Student: What are the two sequences?

Tutor: The target is a bacterial MaoC-like domain-containing protein: MKVGQRLPDLVRTVTLTDMVAYGGATWDSHRLHYDPSFAVSAGMERPVVDGQMLGALFGEQLTRCLEKGQWISRLFFRNTAPTYANETVVCEAEVIGVDDGLTVIRLRASVGNRLVVAAAGAELSTTAM

The starting binder is a nanobody: QVQLQESGGGLVQPGGSLRLSCAASGTISNIEYLGWYRQAPGKERELVASINKRGKAFYAESVEGRFTISRDNVKNTLYLQMNSLKPEDTAMYYCRDAFSPSWGQGTQVTVSS

The two are predicted to dock like this:
């Protein structure tokens, strides 16, 4: 990987079914993520995608690009705006640092023109052997 | 949240040097990665150098060995020392929090004989 290189985008439409399945797999059954009436009563348009689910999308994107012996040693992000059920998320990645055994990635995620994750990054490490 | 202001650009001859400064409106010590980007006429912005909060620097191949990025967390200032300047380095230079969506006005660097 080279400084300035863009990695392939991940594009994912997050369905309400996916969100319910995610909640079941992670024991996160908060009504905000699956109940339309509750989401509206809390001031949201529709059920909101769990913020950790967006982190899982970044993890999936980066895993597709790992070189032999690389692993994700650090992943951090902060949700900037809600992502709603059945929206299509585009995850983008740019290499911002490459040094012996360490690659640094800038991440962001958007739905159309709305940045849902504006401040995110990852570190890819190579096992020393 | 933190506002960054670029300065120190100018006109220099090939082989010359410039030091760019990036003054922050607040504390930068917790900013994970700071970076310098540049945009030449008719080209997209490109990452030139980045530096983490512990001071580890990373460089694009085109500037490695010639440019040095540094950060002063006491003065809340990011620097780019540019040596052995080439006409190809002519661009508007921007500093930013690497993970911020926003850009400043930049500072022009022109390398011409």
């Amino acid at each position: 990987m080279k400084v300035g290189q863009r990695l392939p985008d991940l594009v994912r439409t997050v369905t309400l079914t996916d969100m319910v399945a995610y909640g079941g797999a992670t024991w996160d059954s908060h009504r905000l993520h699956y109940d339309p009436s509750f989401a509206v009563s809390a001031g949201m348009e529709r059920p909101v995608v769990d913020g950790q689910m967006l982190g899982a999308l970044f993890g999936e994107q980066l895993t597709r690009c790992l070189e032999k012996g690389q692993w994700i040693s650090r992943l951090f992000f902060r949700n900037t705006a809600p992502t709603y059920a059945n929206e299509t998320v585009v995850c983008e990645a740019e290499v911002i640092g490459v040094d012996d055994g360490l690659t640094v990635i800038r991440l962001r995620a958007s739905v159309g023109n709305r940045l849902v994750v504006a401040a995110a990054g990852a570190e890819l490490s190579t096992t020393a052997m | 949240q933190v506002q960054l202001q670029e300065s120190g650009g100018g006109l220099v001859q090939p082989g010359g040097s410039l030091r760019l400064s990036c003054a922050a409106s607040g504390t930068i010590s917790n900013i994970e990665y700071l970076g310098w980007y540049r945009q030449a006429p008719g080209k997209e912005r490109e990452l030139v150098a980045s530096i983490n909060k512990r001071g580890k620097a990373f460089y694009a191949e085109s500037v490695e060995g010639r440019f040095t990025i540094s950060r002063d967390n006491v003065k809340n200032t990011l620097y780019l020392q540019m040596n052995s300047l080439k006409p190809e380095d002519t661009a508007m230079y921007y500093c930013r929090d690497a993970f911020s969506p926003s850009w400043g006005q930049g500072t022009q660097v022109t390398v011409s004989s």

Student: Where does it sit?

Tutor: Against the target's strands, around F76, I96, D99, V104, R106 and A119, and beside its N-terminal loop. Numbering runs sequentially along each chain, with no antibody scheme. All structures and all gains or losses in binding here are computed, not measured.

Student: Each round alters the baseline, the best design so far. What does F58Y/F99Y do?

Tutor: The pair is predicted to be advantageous and becomes the baseline. In CDR2, Y58 still lies against the target's G97, V98 and D99 but leaves V104. In CDR3, Y99 keeps phenylalanine's target partners: F76, I96, R106 and A119 through G121. The contacts don't explain the gain, and neither swap can be credited alone.

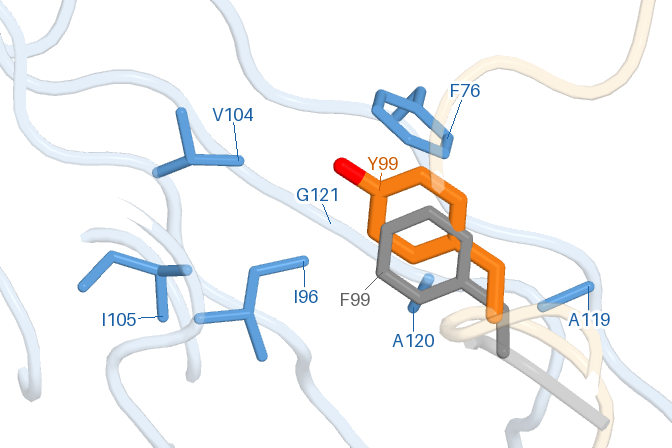
F99Y beside target F76, I96 and A119 through G121, with the old side chain gray, the new one orange and the target blue. These views use one predicted model apiece and draw its polar contacts as dashes; the text goes by what most predictions agree on, which may be fewer bonds.

Student: What about K56Y in CDR2?

Tutor: It is predicted to be severely damaging. K56 only grazes the target's D99, and with tyrosine there is no reliable placement of the binder to interpret.

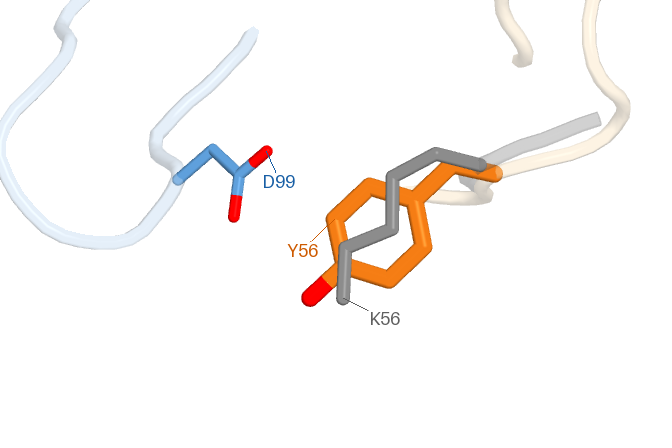
K56Y beside target D99.

Student: And Y33W in CDR1?

Tutor: That is predicted to be tolerated, leaving the baseline unchanged. Either ring covers the target's hydrophobic I96 and V104. The binder's R96 also comes near the target's R108, another positive charge.

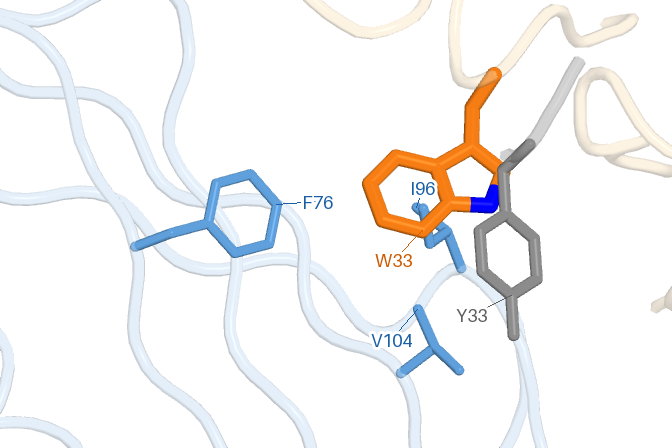
Y33W with target F76, I96 and V104.

Student: How does Y59H fare?

Tutor: It is predicted to be tolerated, with no real gain, so Y59 stays. Both residues merely brush the target's V3 from CDR2. A backbone hydrogen bond appears between binder A98 and target R106, to no evident benefit.

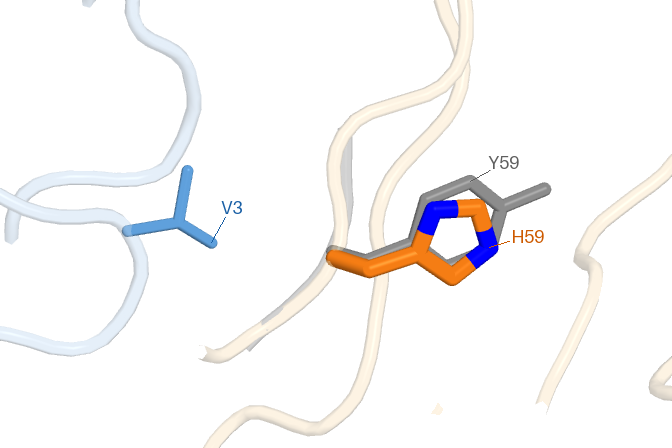
Y59H near target V3.

Student: What happens with S100G in CDR3?

Tutor: This swap is predicted to be advantageous and joins the baseline. Neither residue touches the target steadily. Elsewhere, binder Y58 gains contact with target V3 and a hydrogen bond to D99, and the backbone of binder R45 bonds to target R6, while binder P101 loosens from L115. Glycine's flexibility may let the nanobody settle differently.

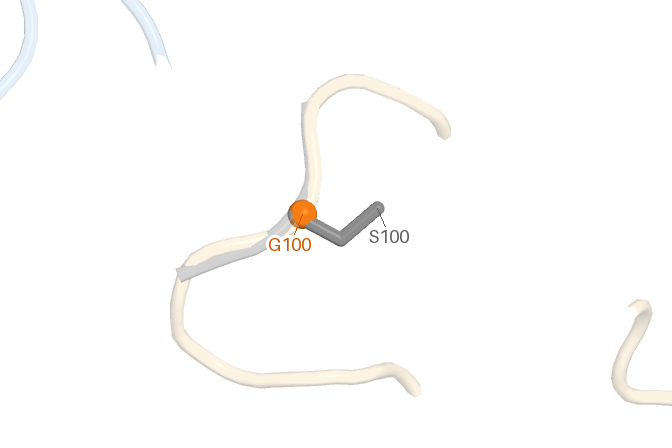
S100G, with no target residue close enough to draw.

Student: What does Y33W do on this baseline?

Tutor: Here it is predicted to be damaging and is dropped. Tryptophan retains the target's I96 and V104, and binder Y99 gains a hydrogen bond to A120's backbone. But binder R96 again nears target R108, and three outlying contacts vanish: binder E44 and R45 with target R6, and binder Y58 with target V3. The larger ring may disturb the new seating.

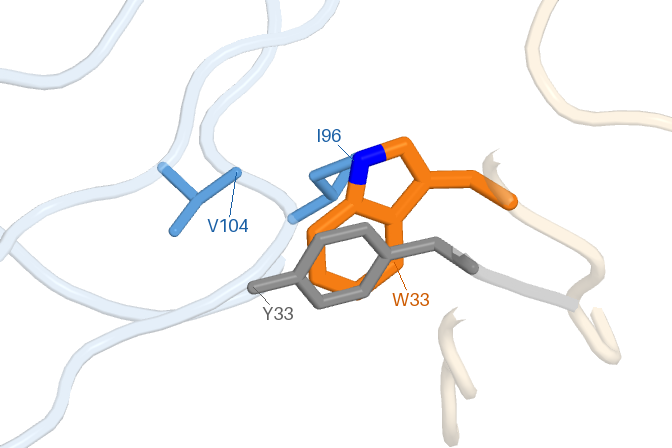
Y33W against target I96 and V104.

Student: And K56Y on this baseline?

Tutor: It is predicted to be severely damaging. Unlike the lysine, Y56 presses against the target's D99 and hydrogen bonds to it, but binder Y58 loses both D99 and V3. The new ring seems to displace its neighbor.

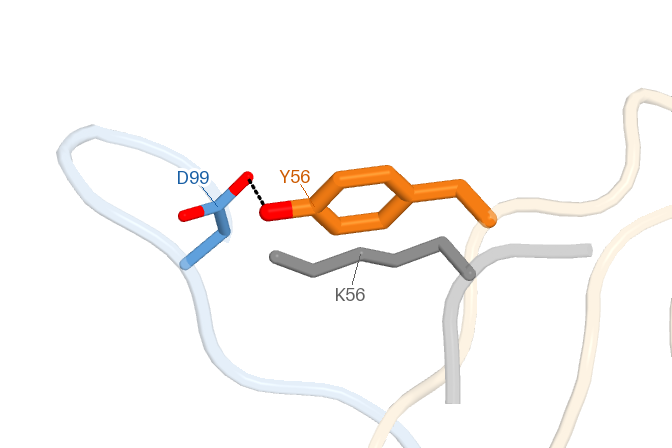
K56Y next to target D99.

Student: What comes of R96Q/P101Y, both in CDR3?

Tutor: Together they are predicted to be damaging. Locally they look attractive: Q96 replaces a like-charge encounter with the target's R106 by a hydrogen bond, and Y101 rests more fully on L115 and A118. Yet the framework loses contacts, Y37 with target E94 and R45 with target R6, which may outweigh those gains.

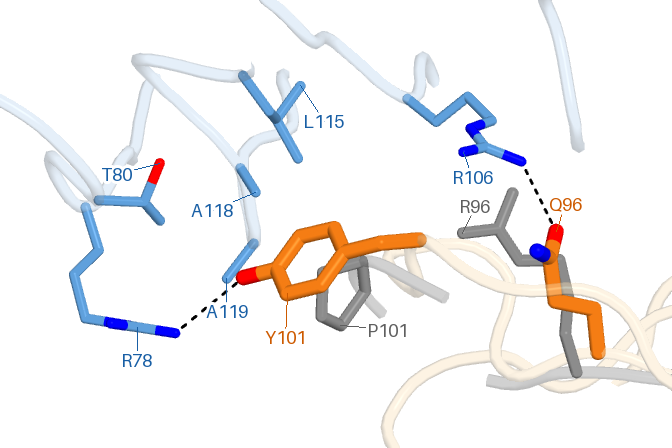
R96Q/P101Y among target R106, L115, A118 and A119.

Student: How about Y58E/P101R?

Tutor: That combination is predicted to be heavily damaging, and no dependable complex emerges. It removes the ring lying along the target's G97 through D99 and adds a charge where proline skims L115 and A118. Glutamate might repel D99, but either swap could be responsible.

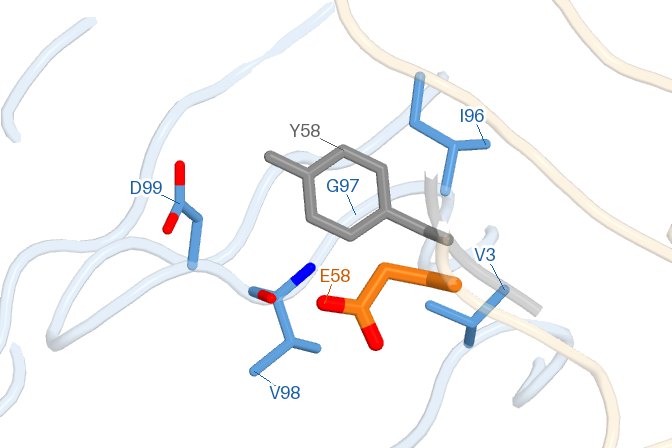
Y58E with target V3 and I96 through D99.

Student: What about K56P/Y58F?

Tutor: These are predicted to be tolerated, though not carried forward. P56 has no steady partner. F58 gives up the target's V3 and the hydrogen bond to D99 but still covers G97 through D99, suggesting that the ring matters more than its hydroxyl.

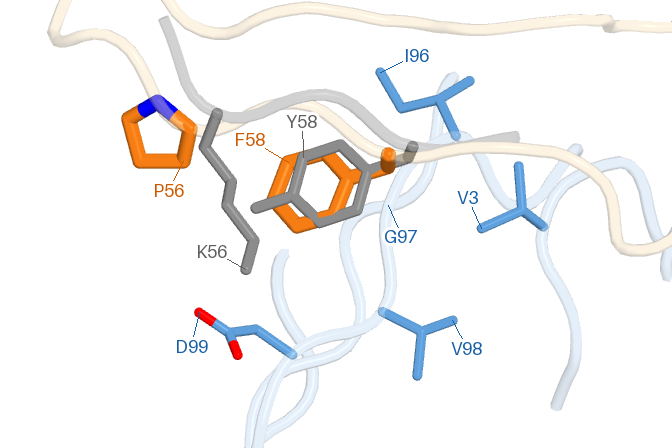
K56P/Y58F with target V3 and I96 through D99.

Student: And Y33V?

Tutor: Valine is predicted to be strongly damaging. It touches the target's I96 but no longer V104, and the outlying contacts with R6 and V3 disappear. It is probably too short to span this hydrophobic patch.

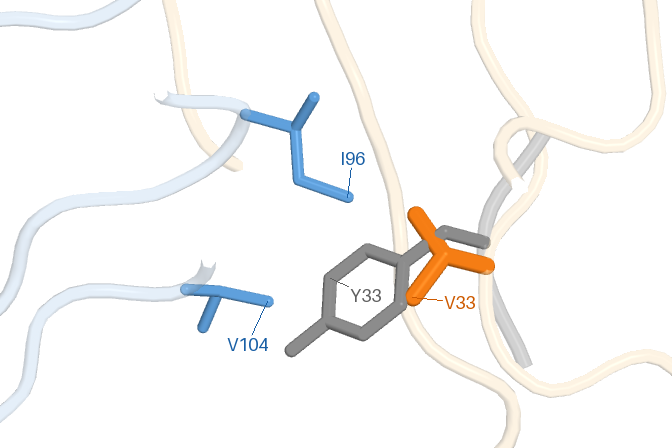
Y33V facing target I96 and V104.

Student: What does Y33F/K56H do?

Tutor: This round is predicted to be very damaging. F33 keeps the target's I96 and V104, and H56 hydrogen bonds to D99. However, binder Y99 loses target F76, G121 and its backbone bond with A119. The harm could come from the missing hydroxyl, a ring at 56, or both.

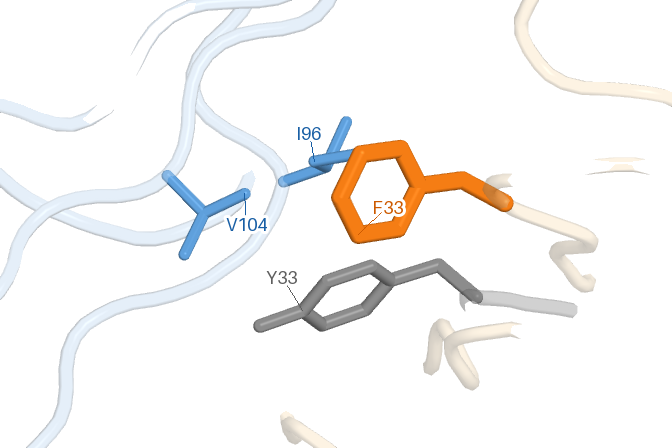
Y33F over target I96 and V104.

Student: How does A98Y in CDR3 fare?

Tutor: It is predicted to be damaging. Tyrosine leans on the target's I96 and R106, which alanine hardly reaches. Binder K56 closes on target D99, and binder E32 gains a salt bridge with R74 while approaching the like-charged E123. The outlying R6 and V3 contacts go, so the ring may shift the whole nanobody.

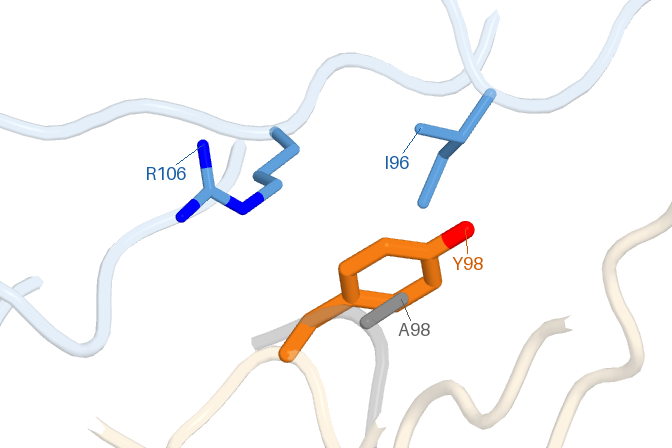
A98Y beside target I96 and R106.

Student: What about S50G/Y59T in CDR2?

Tutor: They are predicted to be severely damaging, with no trustworthy pose. Glycine removes the hydroxyl that bonds to the backbone of target I96, while Y59 only brushes V3. That makes S50G the likelier cause, though it isn't isolated.

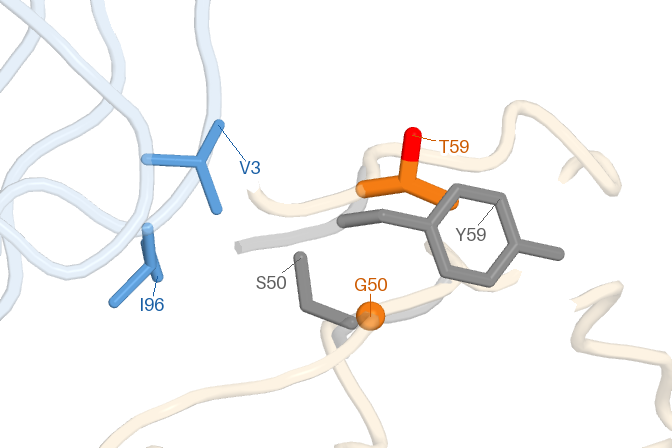
S50G/Y59T near target V3 and I96.

Student: And Y58F/R96Y?

Tutor: The pair is predicted to be tolerated, so the baseline stands. F58 keeps the target's G97 through D99, without V3 or the hydrogen bond, and Y96 removes the charge near R106 while scarcely touching it. Binder E32 gains its bridge to target R74, but binder E61 slips from K2, and Y99 from R106 and A119's backbone. These changes may cancel.

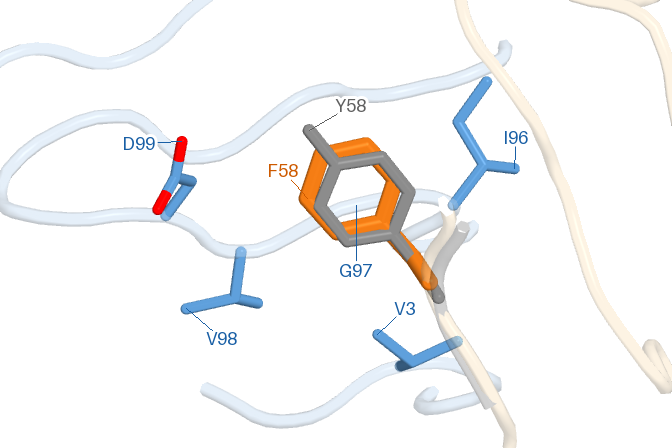
Y58F along target I96 through D99, with V3.

Student: What follows from Y33W/Y99G?

Tutor: This is predicted to be damaging. W33 keeps the target's I96 and V104, but G99 abandons tyrosine's broad footprint and only grazes R106. The outlying R6 and V3 contacts go too. Y33W alone already hurts this baseline, so glycine's share is unclear.

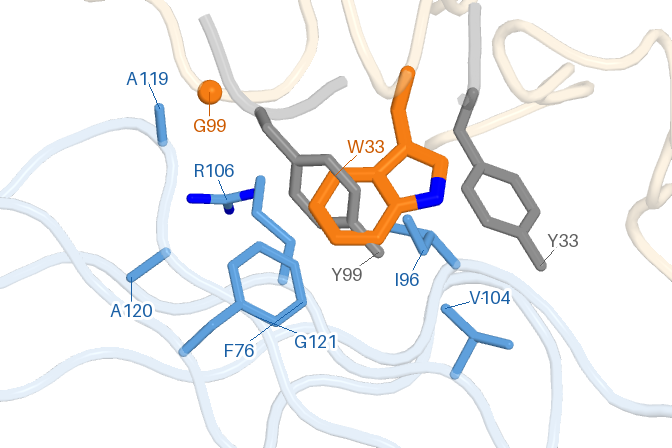
Y33W/Y99G with target F76, I96, V104, R106 and A119 through G121.

Student: What does R96K/A98L do?

Tutor: It is predicted to be advantageous and becomes the baseline. K96 still puts a positive charge near the target's R106. L98 nestles against I96 and hydrogen bonds to R106 through its backbone, while binder Y58 lets go of V3. Leucine may fill this space without tyrosine's disruption, although lysine could contribute too.

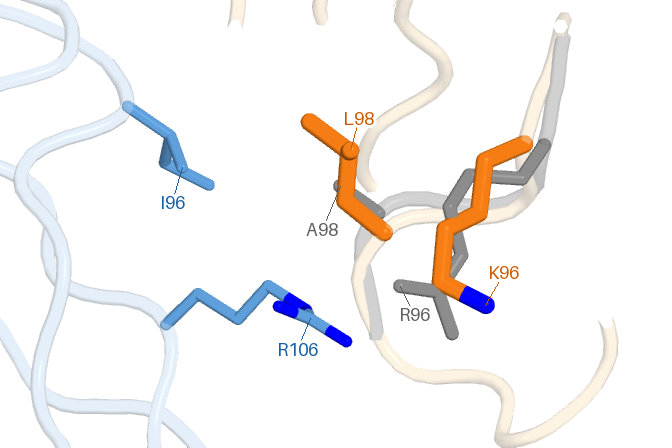
R96K/A98L with target I96 and R106.

Student: Which design comes out best overall?

Tutor: That one, carrying F58Y/R96K/A98L/F99Y/S100G. It has a confidently modelled interface and is predicted to bind far better than the start: QVQLQESGGGLVQPGGSLRLSCAASGTISNIEYLGWYRQAPGKERELVASINKRGKAYYAESVEGRFTISRDNVKNTLYLQMNSLKPEDTAMYYCKDLYGPSWGQGTQVTVSS

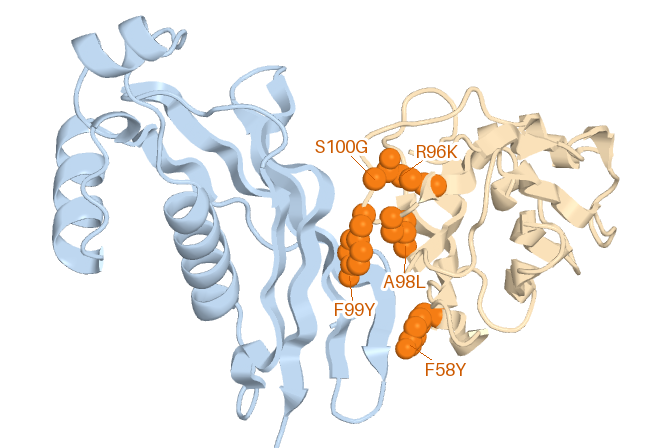
The final complex, target pale blue and binder pale orange, with changed side chains as orange spheres.

Student: So what does this target want from a binder?

Tutor: The predictions favor hydrophobic cover around the target's I96, supplied by binder Y33, L47, L98 and Y99. Tyrosine is the best residue tried at 33, reaching target V104 as well. An aromatic ring suits binder position 58, along the target's G97 through D99, and Y99 spreads over F76, A120 and G121. Glycine is favored at 100, and S50 looks worth keeping for its bond to the target's backbone.

Around that core, the final model has salt bridges from binder E32, E44, K56 and E61 to target R74, R6, D99 and K2, respectively, plus a hydrogen bond from binder Y37 to target E94.

The predictions argue against valine or tryptophan at 33, tyrosine at 56 or 98, and, less certainly, a negative charge at 58. Removing the positive charge at 96 brings no gain in the pairs tried. Above all, they disfavor winning one local contact at the expense of several elsewhere.